Mutating a nanobody against a DUF192 domain-containing protein

A tryptophan stands out on a loop of the target, a DUF192 domain-containing protein from Alcaligenaceae, at the end of a stretch that runs from acidic to aromatic residues. We follow a nanobody through mutations around this site, comparing each mutant with the best design so far. All structures and binding effects here come from computation, not measurement.

Target sequence: MGGHPVQAEYAATPEALREGLMHRTALAADAGMLFELGEPDIHCFWMKNTLIPLSIAFIGRDGRIVDIQDMQPRSLEPHCPTAPATQALEMNQGWFARAGVRAGDRVTR

Starting nanobody: QLQLVESGGGLVQAGGSMRLSCAASRNIDGYAMGWHRQAPGKQRELVAKILGEIIYYADSVKGRFTISRDNTKNTVYLQMNSLKVEDTAVYYCAAQTLSANLEYWGQGTQVTVSS

Folding the sequences together gives this model.
Amino acid sequence: MGGHPVQAEYAATPEALREGLMHRTALAADAGMLFELGEPDIHCFWMKNTLIPLSIAFIGRDGRIVDIQDMQPRSLEPHCPTAPATQALEMNQGWFARAGVRAGDRVTR
Amino acid sequence: QLQLVESGGGLVQAGGSMRLSCAASRNIDGYAMGWHRQAPGKQRELVAKILGEIIYYADSVKGRFTISRDNTKNTVYLQMNSLKVEDTAVYYCAAQTLSANLEYWGQGTQVTVSS
């Protein structure tokens, strides 16, 4: 991710996607979660039952970041990508900014 | 189980208008509601989506199609104006939960635009 290694857990099963990072009290500095969302769509996320501040990067079919949004703990505010995405990457809030990662950047696994 | 039933499809001349309806079997609050379409021999594509005040349209329909919802009737609408032959497809209503992969789909309604 922008030349910065990420230690992402992988969520692809219905149960893992639903759980996400809920109830976690901390993430290591470069840890996160990569969500496999399937078909390109406006996949909206929220922070229900999520206790730590996160940022989400929505990733399009071409492997590039569509946009990045900061999300507040426990908030029910929906966060939707501005264009269809097939994956999403959640990291500690501010991680993308500190790593110099922005919309348009390619994500490699 | 959430059930979705589309209606309002049919035959229309190019340049005409048509309104699709999607009736849900229960309350649709909290769902991201959307319309997708699949033309013969093509992959299904997202047309429009609504969640609260957040609305998305595919570039191919912007300015011509309008998505709306009536939560008191558990119904989502797609108003289609200035129809083109390229809009010919089966249109599907879908409902999705947030941060989850649960999806509910209707059976589809055929829209045929003739020149």

Numbering is sequential along each chain rather than by an antibody scheme, and mutations are always in the binder. At the start, the binder's framework R44 forms a salt bridge with target E39, and its L46 rests against target D41. CDR2 supplies another salt bridge and covers a nonpolar, proline-rich patch, while CDR3 lies along the target loop leading to the tryptophan, W46.

The first mutant combines K to Y at position 49 with S to D at position 99, and the predicted effect on binding is unfavorable. Originally, K49 pairs with target D41 and touches I42, while S99 lies against target F45. The mutant has no reliable pose. Losing the salt bridge or placing a charge beside an aromatic ring could each be costly.

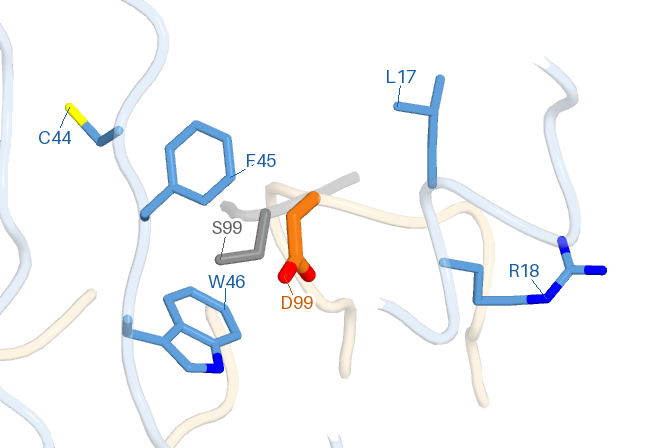
S to D at position 99 is shown with the old side chain gray, the new one orange, and target L17, R18, C44, F45 and W46 blue. Throughout, dashed lines are the polar contacts of just the one model drawn; a bond that most other predictions lack is treated as absent in the text.

With L to I at position 51, predicted affinity decreases. L51 sits against target C44 and P78, but the new contacts are uncertain. Isoleucine is just as hydrophobic and branches closer to the backbone, which suggests that shape matters here.

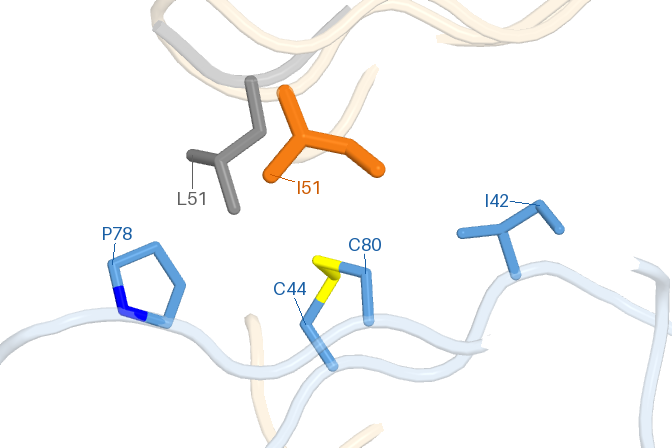
L to I at position 51 appears beside target I42, C44, P78 and C80.

When Q to Y at position 96 is introduced, modelled binding declines. Q96 hydrogen-bonds to target D41, whereas the tyrosine cannot be placed with confidence. A rigid ring may be unable to put its polar group where the flexible glutamine does.

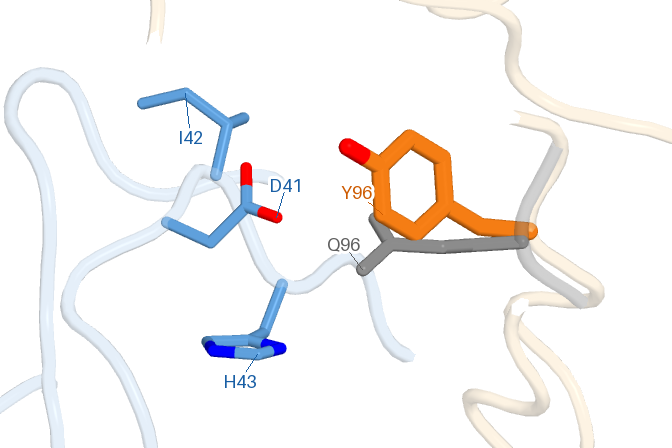
Q to Y at position 96 is overlaid on the earlier pose, near target D41, I42 and H43.

For binding to the target, Y to N at position 56 is predicted to be detrimental. The tyrosine covers target I42 and P84. No dependable structure emerges for the mutant, but a small polar amide is probably a poor substitute for a ring on this nonpolar surface.

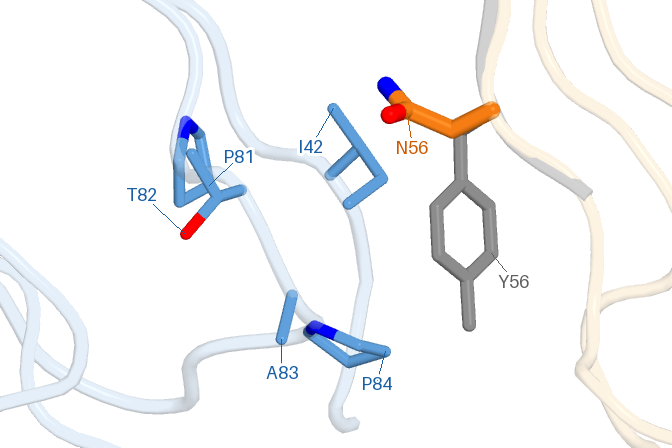
Y to N at position 56 is overlaid on the earlier pose, near target I42, T82, A83 and P84.

Here I to E at position 54, together with S to Y at position 99, lowers computed binding. I54 normally contacts target P78 and C80, neither of which offers glutamate a countercharge, and tyrosine may crowd the loop where serine fits. With the pose unresolved, neither mutation can be singled out.

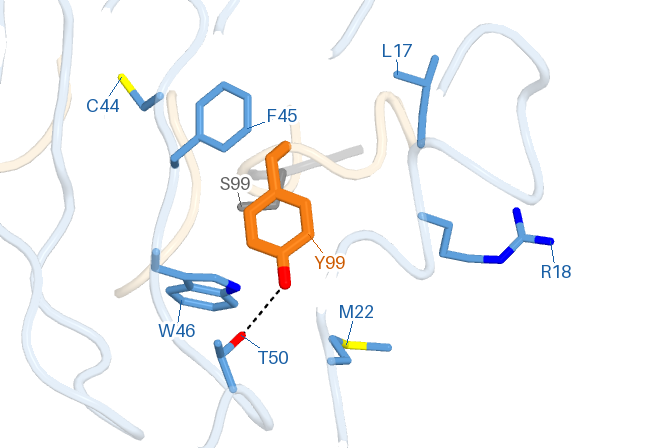
S to Y at position 99 is drawn with target L17, R18, M22, F45 and W46.

Pairing Q to T at position 96 with N to D at position 101 gives poorer predicted binding. Threonine may be too short to keep the hydrogen bond to target D41. N101 only grazes target L17, so its contacts say little about aspartate, and the mutant's own arrangement is uncertain.

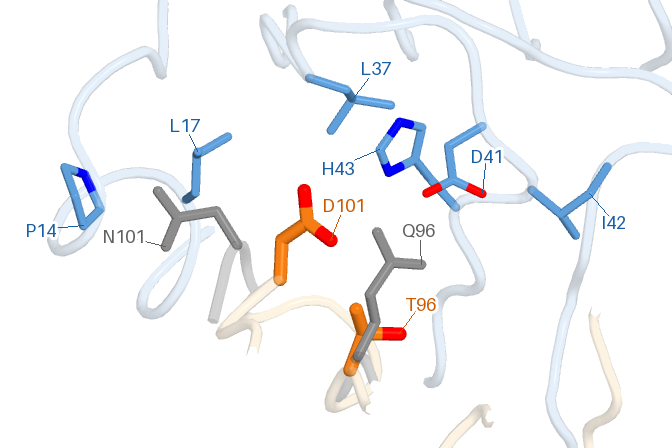
N to D at position 101 and Q to T at position 96 appear with target P14, L17, D41 and H43.

The mutation L to I at position 102 is computed to be unfavorable. L102 makes only glancing contact with target R18, and the mutant yields no trustworthy pose. The contacts do not explain this result.

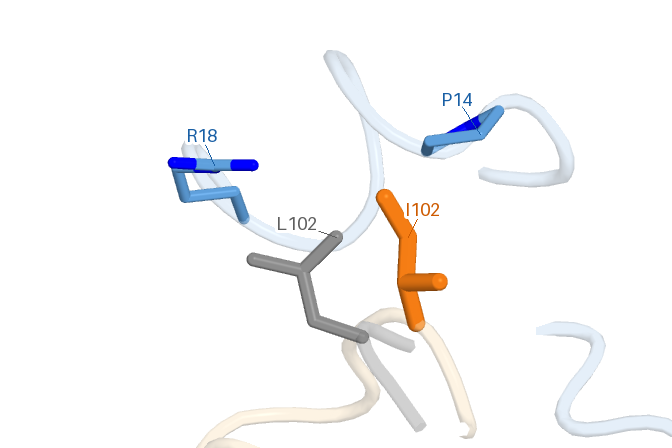
L to I at position 102 is shown near target P14 and R18.

In the mutant with L to T at position 51 and S to I at position 99, expected affinity decreases. Threonine offers less nonpolar surface to target C44 and P78, and a branched isoleucine cannot make serine's side-chain hydrogen bond to the backbone of target W46. Both explanations are inferred from the old contacts, since the new ones are unclear.

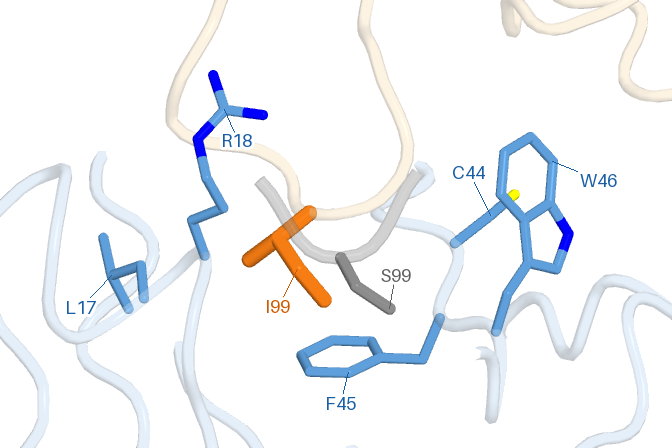
S to I at position 99 is drawn among target L17, R18, C44, F45 and W46.

When Y to N at position 56 and S to L at position 99 are introduced together, predicted binding declines. The pose is again doubtful. Removing the ring that covers target I42 and P84 is already unfavorable alone, so we learn little about leucine at 99. The starting nanobody remains the best design so far.

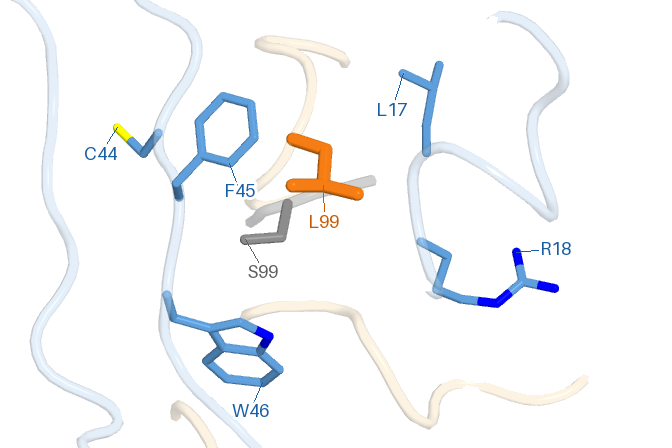
S to L at position 99 appears beside target L17, R18, C44, F45 and W46.

For modelled binding, L to M at position 98 with S to Q at position 99 is strongly beneficial. M98 keeps leucine's contacts with target C44, W46 and P78 and adds F45. Like serine, Q99 pairs backbone to backbone with target C44, touches F45 and hydrogen-bonds to the W46 backbone. It also packs against target W46 and reaches the backbone of L17, in a helix, with another hydrogen bond. Long, flexible side chains plausibly suit the space between this loop and helix.

Their neighbors adjust as well. Binder Q96 moves its hydrogen bond from target D41 to H43, binder A100 shifts from target R18 to H43, and binder N101 settles against R18. Both mutations are carried forward in the new best design so far.

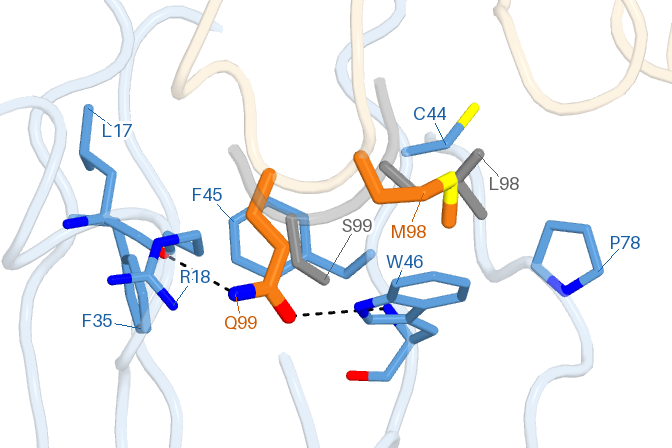
S to Q at position 99 and L to M at position 98 appear with target L17, C44, F45, W46 and P78.

Here Q to G at position 99 sharply lowers predicted binding. Glycine keeps the main-chain hydrogen bond with target C44 but loses the contacts with L17, F45 and W46, and binder N101 comes away from target P14. Backbone pairing alone appears insufficient, and glycine may also loosen CDR3.

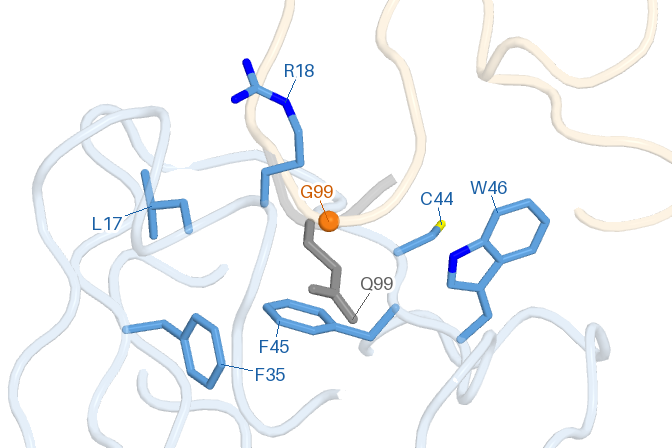
Q to G at position 99 is shown with target L17, F35, C44, F45 and W46.

The reversion M to L at position 98 gives poorer computed binding. Leucine still touches target C44, W46 and P78 but misses F45. Binder A100 also loses target H43, and binder N101 loses target P14. Because Q99 stays in place, this mutant isolates a contribution from methionine, perhaps through its longer reach.

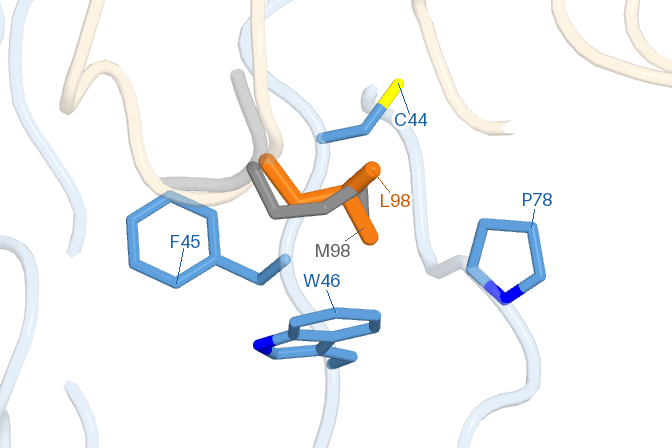
M to L at position 98 is drawn against target C44, F45, W46 and P78.

The mutation N to G at position 101 is predicted to be highly unfavorable. Asparagine rests against target P14, L17 and R18, whereas glycine holds no lasting contact, and binder Q99 stops packing against target W46. A side chain here may both engage the helix and restrain the binder's loop.

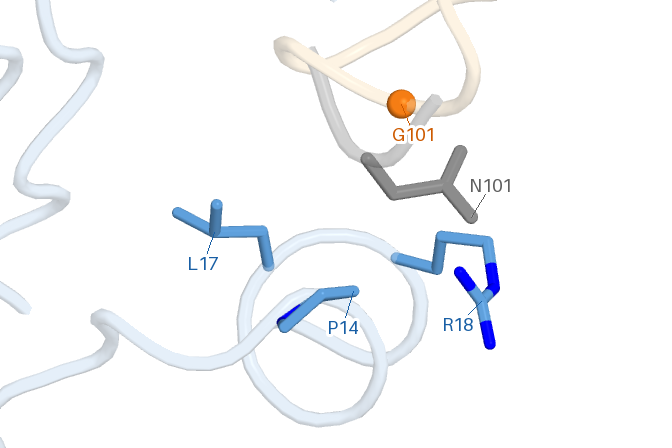
N to G at position 101 appears beside target P14, L17 and R18.

With M to A at position 98, modelled affinity decreases steeply. The mutant cannot be positioned reliably, but a methyl group is presumably too small to span target C44, F45, W46 and P78 as methionine does.

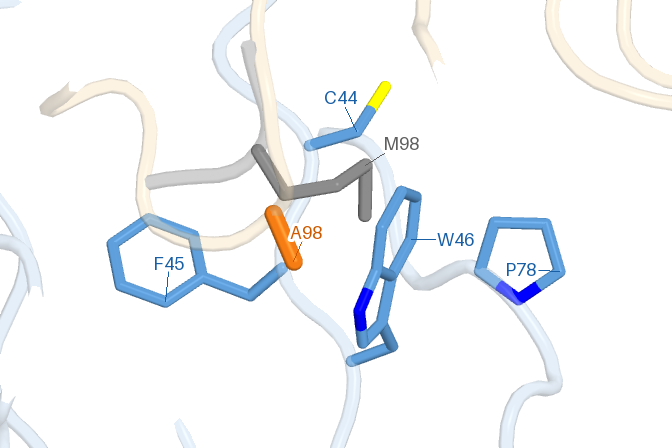
M to A at position 98 is shown with target C44, F45, W46 and P78.

When Y to N at position 56 and M to T at position 98 enter the best design so far, expected binding declines greatly. Both put a smaller, more polar residue where a large one covers the target, at I42 and P84 for tyrosine and around F45 and W46 for methionine. The new contacts are uncertain, and the loss cannot be divided between the mutations.

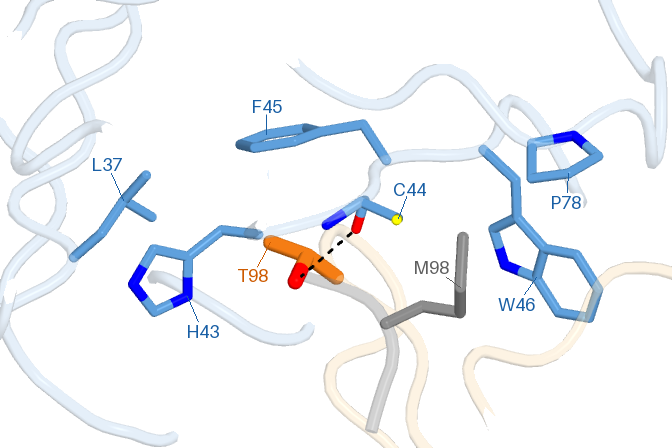
M to T at position 98 is drawn among target H43, C44, F45, W46 and P78.

For predicted binding, Y to H at position 56 with M to F at position 98 is severely detrimental. Histidine offers target I42 and P84 a smaller, more polar ring, while phenylalanine may be too rigid to follow methionine's path beside target F45 and W46. No convincing pose is available, and either could be responsible.

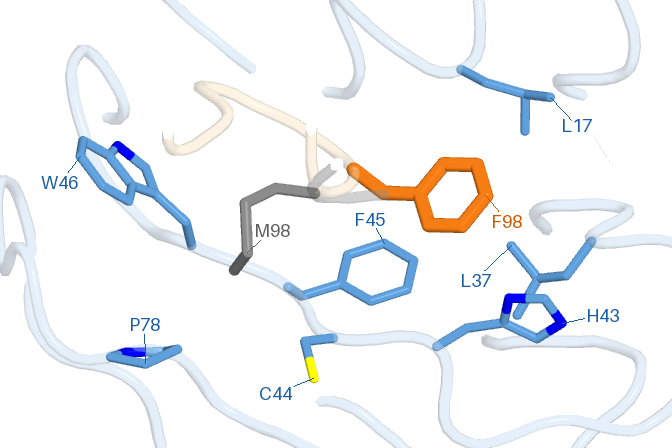
M to F at position 98 appears with target H43, C44, F45, W46 and P78.

Here N to A at position 101 raises computed binding, and the mutant becomes the best design so far. Alanine keeps contact with target L17 and R18 while giving up P14, and binder Q99 no longer packs against target W46. Glycine shares those losses, so they are unlikely to explain its poor showing on their own. A methyl group may be enough to meet the helix without the cost of stripping water from an amide, though the contacts alone do not explain the gain.

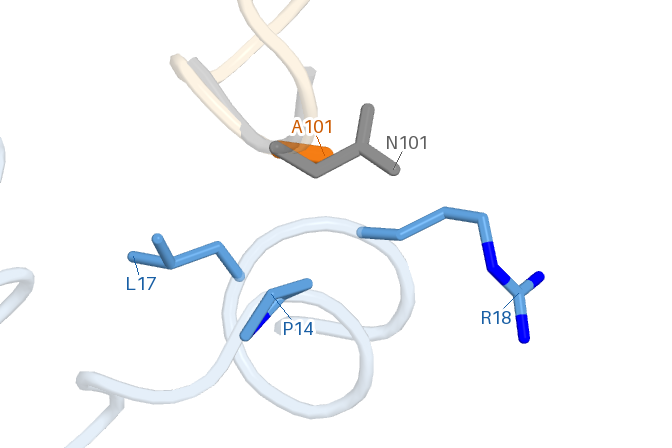
N to A at position 101 is shown beside target P14, L17 and R18.

Changing M to W at position 98 gives much poorer predicted binding. The mutant's placement is unresolved, but a bulky indole probably fits badly where methionine lies among target C44, F45, W46 and P78. More hydrophobic surface helps only if its shape matches the site.

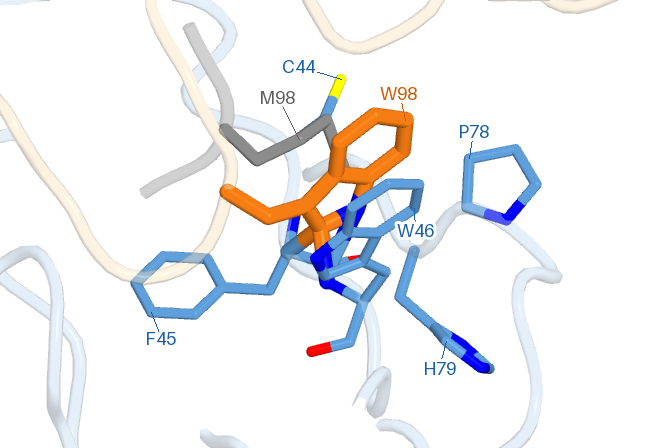
M to W at position 98 is drawn with target C44, F45, W46, P78 and H79.

The best design overall carries L to M at position 98, S to Q at position 99 and N to A at position 101. It is predicted to bind far better than the starting nanobody, and its interface is modelled with confidence.

Final nanobody: QLQLVESGGGLVQAGGSMRLSCAASRNIDGYAMGWHRQAPGKQRELVAKILGEIIYYADSVKGRFTISRDNTKNTVYLQMNSLKVEDTAVYYCAAQTMQAALEYWGQGTQVTVSS

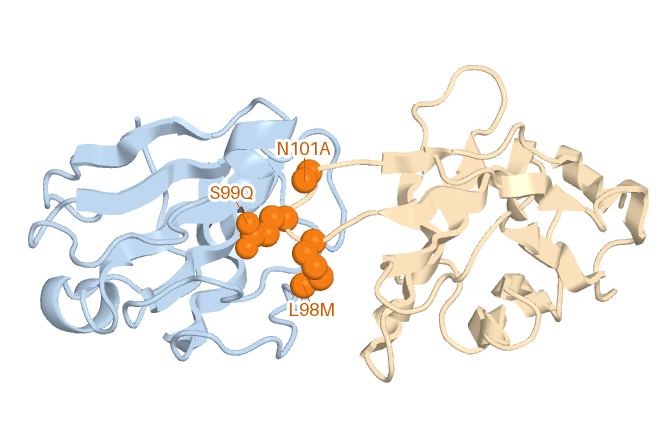
The whole final complex shows the target in pale blue, the binder in pale orange, and the side chains that differ from the start as orange spheres.

Against this target, the predictions favor a CDR3 that pairs with the backbone of target C44 and links that loop to the nearby helix. Binder position 98 does best with flexible, unbranched methionine, ahead of leucine and far ahead of tiny alanine or bulky tryptophan. Position 99 favors glutamine, long and polar enough to hydrogen-bond to the backbones of target L17 and W46. Position 101 favors a small side chain against target L17 and R18. Nearby, binder Q96 hydrogen-bonds to target H43, and binder A100 touches target L37 and H43.

Outside CDR3, the favored design keeps nonpolar L51 and I54 on the target patch formed by C44, P78 and C80, and aromatic Y56 over target I42 and P84. Its positive R44 and K49 meet target E39 and D41, although positions 44, 49 and 54 are never tested alone. Binder E103 sits close to the like charge of target D41, a possible liability that is also untested. The predictions argue against glycine at 99 or 101, asparagine at 56, tyrosine at 96, and even the seemingly mild exchange of leucine for isoleucine at 51 or 102.